# Designing a minibinder against THEM4

The site on the acyl-coenzyme A thioesterase THEM4 mixes aromatic and aliphatic side chains with glycines and charged groups. A binder has to cover the nonpolar surface, fit an uneven contour and avoid burying a charge without a partner.

Target sequence: MQARRSGEGVDAQHVFDKRHVGAPGIAHGGAVATVVDDLFGFLLYVVGELAVTRNLNVEYLAPVRLGVPYQCQAELAQRERRKLFMNARVKDQGGLVVVTARALFLTVDVAHFGDEGAATFDMLRRR

Starting minibinder, 87 residues: QNFAELLAALQAILDDDDDDDDEEKVKKLKKILKEVAKEVGDEDGKLLVKLMQIVIGSYENGKASVKEVVETIFALVRFYFIAQKFQ

Here is the predicted structure of the unmutated complex.
Amino acid sequence: MQARRSGEGVDAQHVFDKRHVGAPGIAHGGAVATVVDDLFGFLLYVVGELAVTRNLNVEYLAPVRLGVPYQCQAELAQRERRKLFMNARVKDQGGLVVVTARALFLTVDVAHFGDEGAATFDMLRRR
Amino acid sequence: QNFAELLAALQAILDDDDDDDDEEKVKKLKKILKEVAKEVGDEDGKLLVKLMQIVIGSYENGKASVKEVVETIFALVRFYFIAQKFQ
């Protein structure tokens, strides 16, 4: 999956391969959830936040087919202090939304561990 | 690489709220630190190991709770793992 910044969010194209079969020609729901989790991970990296997942909700609206390119999008919907609310969607080539997802992340403040920790994380994140 | 297993081990520590004491959780974190240190050799990996040491040290110095330490280490390892996929 190749993710790229798109405005304040991330955009990626993904093709599910046959190793992730749930039913003939259809991707297994766990494989879909893994792609969504990776997409949210990219979004956290792009916005530069350390966070842990509080919850993740994935809704499967239509079958996800193997070997077909899908457009995956995620954005930061809302920030409330340490809470990051994120949304994602997976669209087929016709623009039909086949999967939606929502997640709540809680940020971790590295500065809590002192100036050395904050400086070290700044070096890691800028690379 | 062994990062999926490392994240699973960290998640297990986070999920175990009922009966673990703080000393046992810290022992598990130190074992994970040793595994991470064996697996990483690049400059980003050295920064990750340094951060993990700083964060664990904050518990030992009485400046952070075990929960804060485990959460921070989980987030750092996940951040590193995602960054490797970006490369």

The binder meets the site mainly through its third and fourth helices and its C-terminal tail. Every structure and binding outcome here is a computed prediction, untested by experiment. Mutations are always in the binder, and each mutant is built on and compared with the baseline, the best design up to that point.

## Helix 3, helix 4 and the tail

The first mutant changes leucine 47 to valine and phenylalanine 86 to tyrosine. In helix 3, Leu47 lies against the target's Thr120, Met123 and Leu124. In the tail, Phe86 touches target Ala3, Phe42 and Tyr45. This variant is predicted to be a weaker binder than the baseline. Val47 keeps the same partners, but Tyr86 loses Tyr45, and the binder's Lys50 loses its salt bridge to target Glu116. Either the shorter branch or the added hydroxyl may disturb the fit.

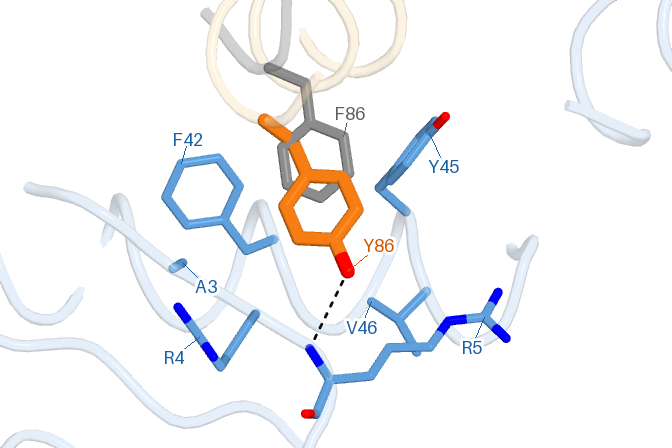
Phenylalanine 86 to tyrosine near target Ala3, Phe42 and Tyr45, with the old side chain gray, the new one orange and target residues blue. Throughout, dashed lines are the polar contacts of just the one model drawn; some don't hold up in repeat predictions, and the text doesn't count them.

The next mutant combines leucine 47 to arginine, leucine 51 to threonine and glutamate 68 to tyrosine. Leu51, a turn beyond Leu47, covers target Gly117, Thr120 and Phe121, while Glu68 in helix 4 only grazes target His112 and Phe113. These mutations are expected to weaken binding. Tyr68 gains Phe113, but Arg47 loses Leu124, and Thr51 keeps only Thr120, now with a hydrogen bond. These gains probably cannot repay the lost nonpolar coverage.

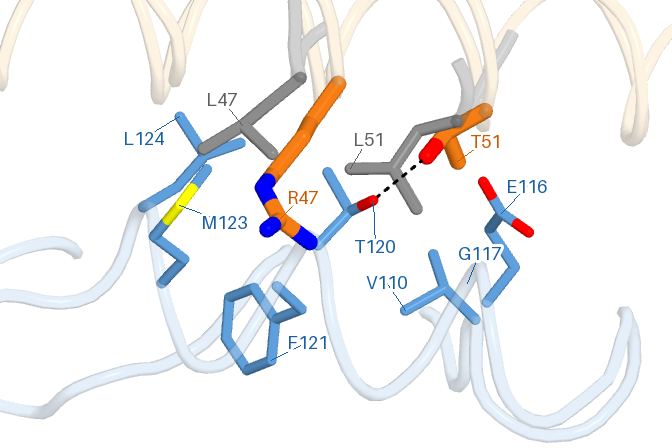
Leucine 51 to threonine and leucine 47 to arginine, near target Thr120, Phe121, Met123 and Leu124.

Leucine 51 to tyrosine is paired with phenylalanine 79 to isoleucine. Phe79, in helix 4, sits among target Tyr45, Leu50, Phe121, Leu124 and Arg125, sharing Phe121 with Leu51. After these mutations, the binder is predicted to hold the target far more loosely than the baseline does. The model cannot place it reliably, so there are no new contacts to interpret. Crowding at 51 and a cavity at 79 are both plausible.

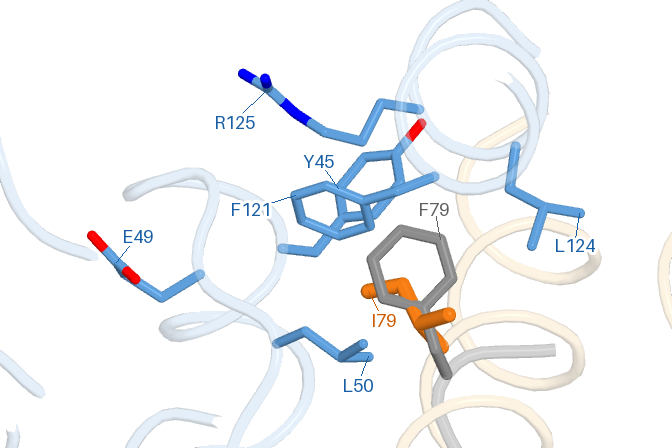
Phenylalanine 79 to isoleucine, with target Tyr45, Leu50, Phe121 and Leu124.

Valine 55 to alanine shortens a helix 3 residue that touches target Phe113, and phenylalanine 86 to leucine removes the tail's ring. When both are introduced, predicted binding holds steady, and the baseline is unchanged. Ala55 only brushes Phe113, while Leu86 keeps target Phe42 and Tyr45 but loses Ala3. An aliphatic side chain appears adequate for that aromatic pair.

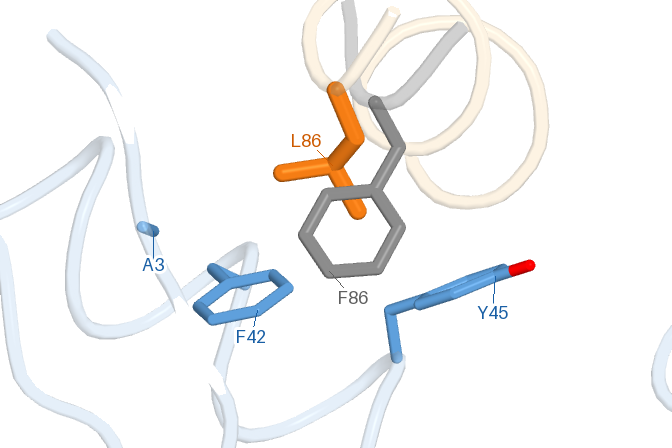
Phenylalanine 86 to leucine beside target Ala3, Phe42 and Tyr45.

Leucine 47 to tyrosine, leucine 51 to glutamate and leucine 76 to phenylalanine alter both helices. Leu76, in helix 4, rests on target Leu50 and Phe121, next to the patch that the other two cover. This mutant is a weaker binder in the prediction. Phe76 adds target Val110, Gly117 and Thr120, but Tyr47 retains only Met123. Glu51 touches only Gly117, hydrogen bonding to its backbone. Placing a carboxylate on this largely nonpolar surface is likely costly.

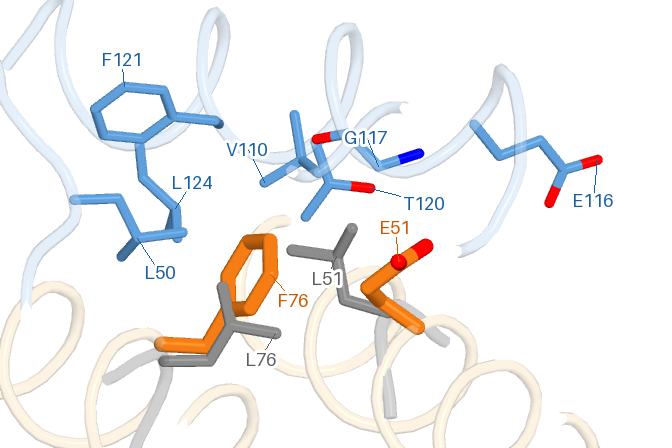
Leucine 76 to phenylalanine and leucine 51 to glutamate, around target Leu50, Gly117, Thr120 and Phe121.

Valine 55 to alanine returns, now with alanine 83 to glycine in helix 4. The old residues touch target Phe113 and Tyr45, respectively. The pair is expected to improve binding, and both mutations enter the baseline. Each smaller residue makes only glancing contact, but the binder's Leu51 and Ile54 now reach Phe113, and its Ser58 trades that ring for a hydrogen bond to the backbone of target His112. Removing bulk may let the helices settle better, though neither mutation is tested alone.

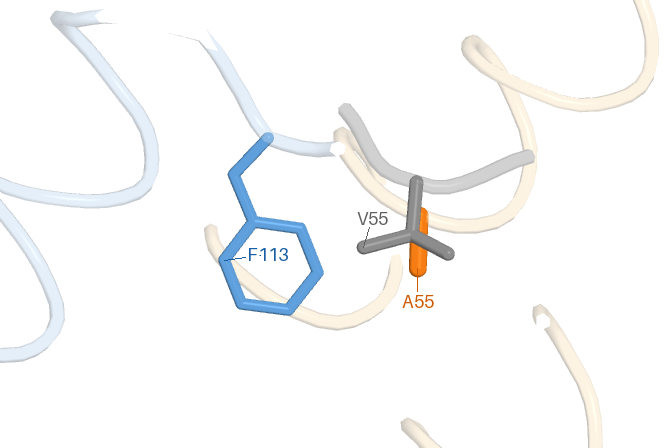
Valine 55 to alanine next to target Phe113.

The following mutant carries leucine 51 to asparagine, glutamate 71 to glutamine and phenylalanine 86 to glutamine. Leu51 now spans target Phe113, Gly117, Thr120 and Phe121, and Glu71 in helix 4 touches target Val52. Phe86 reaches target Ala3, Arg4, Phe42, Tyr45 and Val46. The modelled binder holds on much more loosely than the baseline. Gln71 keeps Val52, but Asn51 retains only Thr120 and Gln86 only Phe42. Amides probably make poor substitutes at these two hydrophobic patches.

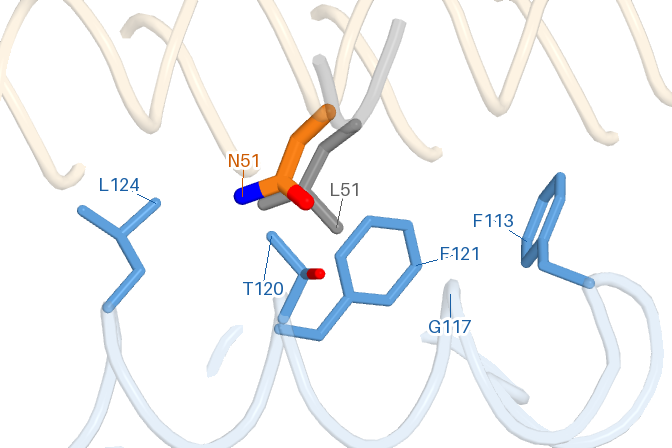
Leucine 51 to asparagine, with target Phe113, Gly117, Thr120 and Phe121.

## Helix 4 and the loop before it

Alanine 64 to serine comes with leucine 76 to isoleucine. Ala64, in the loop between the two helices, just reaches target His112, and Leu76 touches target Leu50. With these mutations, computed binding declines. Ser64 hydrogen bonds to His112 and Ile76 keeps Leu50, but the binder's Ser58 loses its own bond to His112 and its Leu51 leaves target Phe113. The new bond may merely replace an old one, while isoleucine's branching may shift the packing.

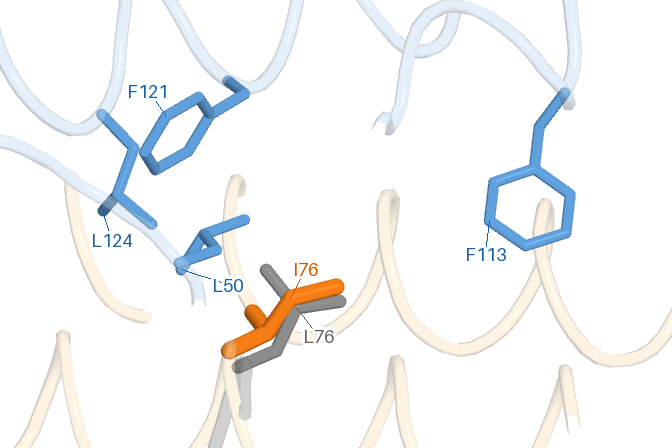
Leucine 76 to isoleucine near target Leu50, Phe113 and Phe121.

Alanine 64 to isoleucine enlarges the same residue beside target His112, and is joined by phenylalanine 79 to isoleucine. In this baseline, Phe79 touches target Gly48 as well as its earlier partners. The variant is predicted to be a much weaker binder. Ile64 makes fuller contact with His112, but Ile79 keeps only target Tyr45. A short, branched side chain apparently cannot span the pocket that the ring fills.

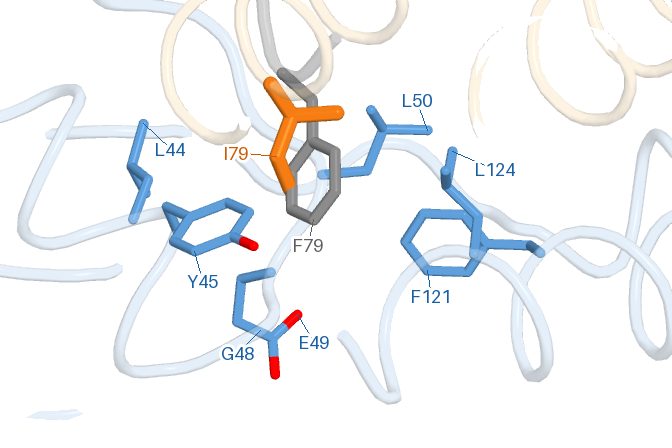
Phenylalanine 79 to isoleucine among target Tyr45, Gly48, Leu50, Phe121 and Leu124.

Alanine 75 to leucine is a single mutation in helix 4, where the methyl group touches only target Leu50. It is expected to improve binding and joins the baseline. Leu75 keeps Leu50 and extends to target Ala51, Val52 and Val108, while the binder's Leu76 gains target Phe113. The gain belongs to this one mutation, which most likely fills aliphatic space that alanine leaves empty.

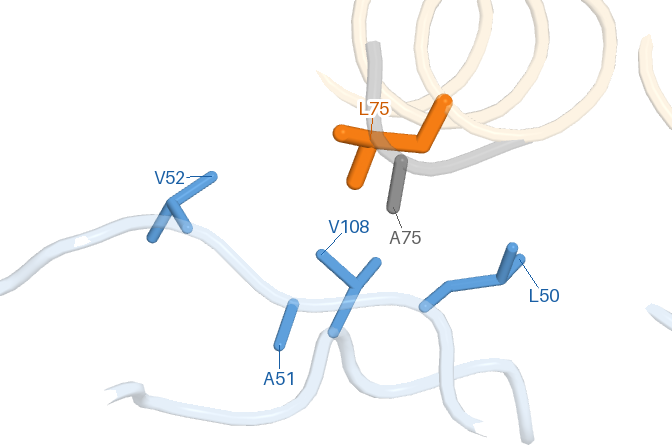
Alanine 75 to leucine, with target Leu50, Ala51, Val52 and Val108.

Another mutant combines leucine 47 to alanine, alanine 64 to serine and isoleucine 82 to alanine. Leu47 and Ala64 have their earlier partners, and Ile82, late in helix 4, covers target Gly41, Phe42 and Tyr45. The binder is then predicted to grip more loosely than the baseline. Ser64 again bonds to target His112, but Ala47 retains only target Leu124 and Ala82 only Phe42. Less buried surface is the likely cause, though the share of each position is unclear.

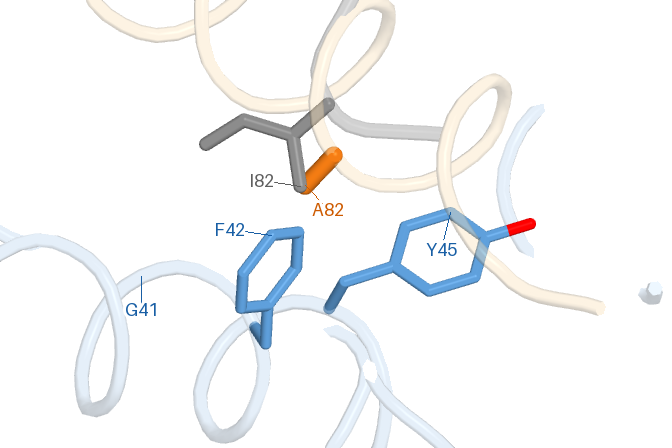
Isoleucine 82 to alanine near target Gly41, Phe42 and Tyr45.

Lysine 50 to leucine accompanies leucine 75 to valine. In helix 3, Lys50 lies along target Thr120 and forms a salt bridge with Glu116, while Leu75 occupies the patch around target Val52. When both are introduced, predicted binding falls sharply. Leu50 of the binder keeps only Thr120, and Val75 reaches only the target's Leu50, as alanine does. Losing the ion pair and underfilling the patch could both contribute.

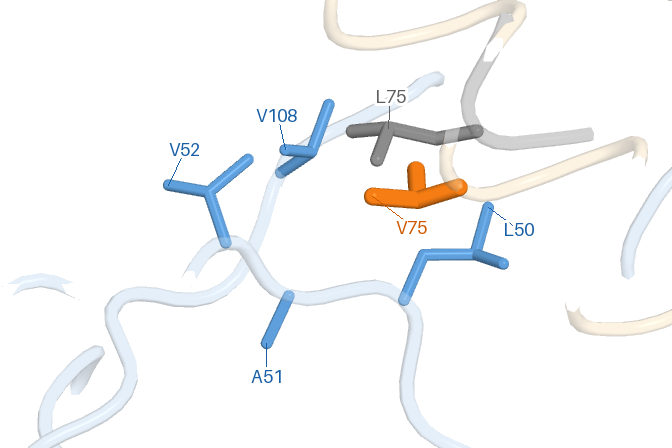
Leucine 75 to valine beside target Leu50, Ala51, Val52 and Val108.

## The ends of helix 4 and its middle

Glutamate 68 to phenylalanine, isoleucine 82 to alanine and phenylalanine 86 to leucine are made together. Glu68 scarcely meets target His112, whereas Ile82 and Phe86 both cover target Phe42 and Tyr45. This variant is a stronger predicted binder, and all three mutations are carried forward. Phe68 lies against target Val108, His112 and Phe113. Ala82 gives up target Gly41 and Leu86 gives up Val46, but both keep the aromatic pair. The binder's Gln87 gains a backbone hydrogen bond with target Ala3. The new ring may bury more surface while the slimmer residues let the tail approach, but their effects cannot be separated.

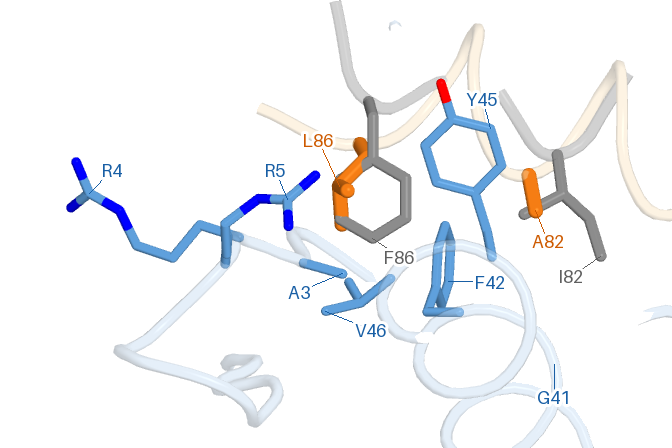
Phenylalanine 86 to leucine and isoleucine 82 to alanine, near target Ala3, Arg4, Phe42 and Tyr45.

Leucine 75 to phenylalanine and phenylalanine 79 to aspartate change neighboring turns that flank target Leu50. The pair is expected to weaken binding greatly. Phe75 keeps target Leu50 and Val52 but loses Ala51 and Val108. Asp79 forms a salt bridge with target Arg125, yet packs against Tyr45 alone. Even with further salt bridges appearing elsewhere, charge pairing seems unable to make up for the vacated pocket.

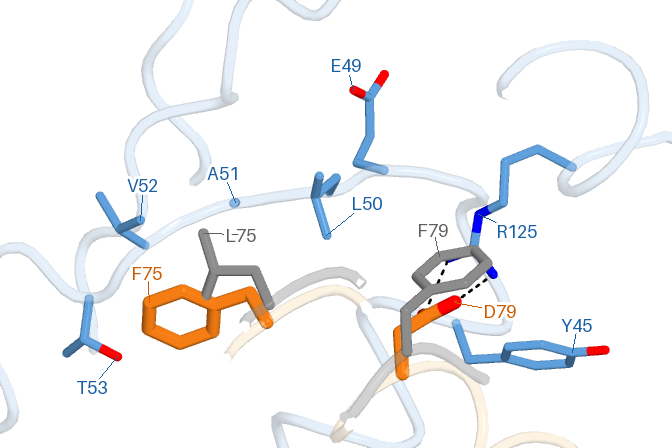
Phenylalanine 79 to aspartate and leucine 75 to phenylalanine, with target Tyr45, Leu50, Val52 and Arg125.

## Helix 3 and the edges of the site

Glutamate 35 to aspartate affects a helix 2 residue with no lasting target contact. With it comes aspartate 44 to glutamine in helix 3, where Asp44 touches target Leu124 and forms a salt bridge with Arg127. The modelled binder holds on about as tightly as the baseline, and neither mutation is kept. Asp35 stays clear of the target, while Gln44 exchanges the salt bridge for a hydrogen bond to the backbone of Leu124. This edge appears to accept either polar interaction.

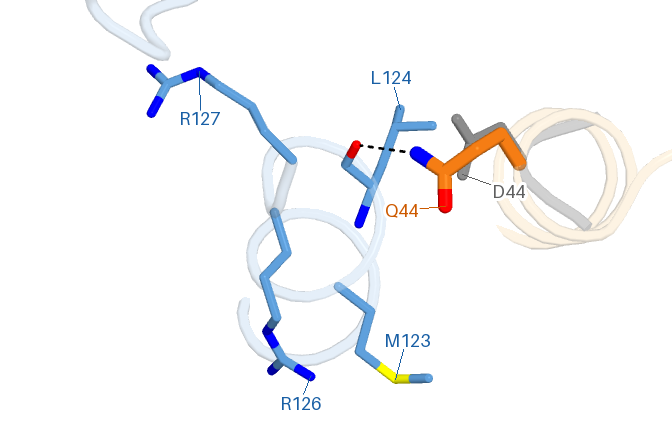
Aspartate 44 to glutamine near target Leu124 and Arg127.

Leucine 47 to alanine is now tested alone, shortening the side chain that covers target Thr120, Met123 and Leu124. Predicted binding declines. Ala47 loses Met123 and only skims the other two, although the binder's Arg78 gains a salt bridge with target Asp37. Leucine therefore contributes in its own right, probably by shielding this face of the target helix from water.

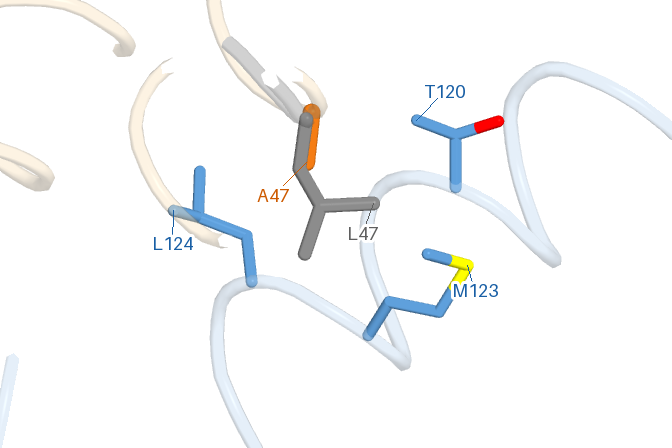
Leucine 47 to alanine, with target Thr120, Met123 and Leu124.

Leucine 47 to lysine changes the same position, alongside leucine 86 to glutamine in the tail, where Leu86 touches target Ala3, Arg4, Phe42 and Tyr45. This variant is predicted to be a far weaker binder than the baseline. Lys47 keeps all of leucine's partners but brings a charge to them. Gln86 retains only Phe42, and the backbone bond between the binder's Gln87 and target Ala3 disappears. As with the earlier glutamine here, the tail seems to lose its hydrophobic anchor.

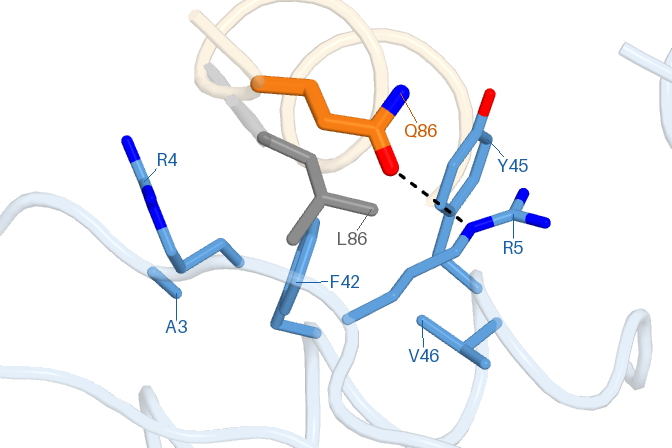
Leucine 86 to glutamine beside target Ala3, Arg4, Phe42 and Tyr45.

## What the site asks of a binder

The best design overall carries Ala55, Phe68, Leu75, Ala82, Gly83 and Leu86. It has a confidently modelled interface and is predicted to bind far better than the starting design.

Final sequence: QNFAELLAALQAILDDDDDDDDEEKVKKLKKILKEVAKEVGDEDGKLLVKLMQIAIGSYENGKASVKFVVETIFLLVRFYFAGQKLQ

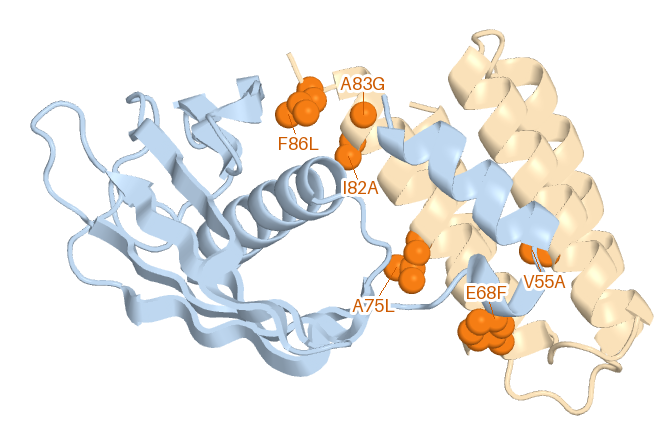
The final complex, with the target pale blue, the binder pale orange and side chains that differ from the start as orange spheres.

The predictions favor a continuous hydrophobic face with closely matched side chains. Binder Phe79 fills the pocket between target Tyr45, Leu50, Phe121 and Leu124, and every mutant replacing it fares much worse. Leucines at binder positions 47 and 51 cover the target helix from Gly117 to Leu124, with Leu76 alongside on target Phe121. Binder Leu75 suits the aliphatic patch around target Val52 and Val108. Only positions 47 and 75 are tested singly, so the other preferences are inferred from combinations.

Toward the edges, the predictions favor leucine or phenylalanine at binder position 86, against target Phe42 and Tyr45. The best combination also has phenylalanine at 68, small residues at 55, 82 and 83, and the salt bridge from binder Lys50 to target Glu116. Binder position 44 tolerates aspartate or glutamine. The predictions argue against polar or charged residues at 47, 51, 79 and 86, against shortening 47, 75 or 79, and against giving up hydrophobic packing for a lone hydrogen bond or salt bridge.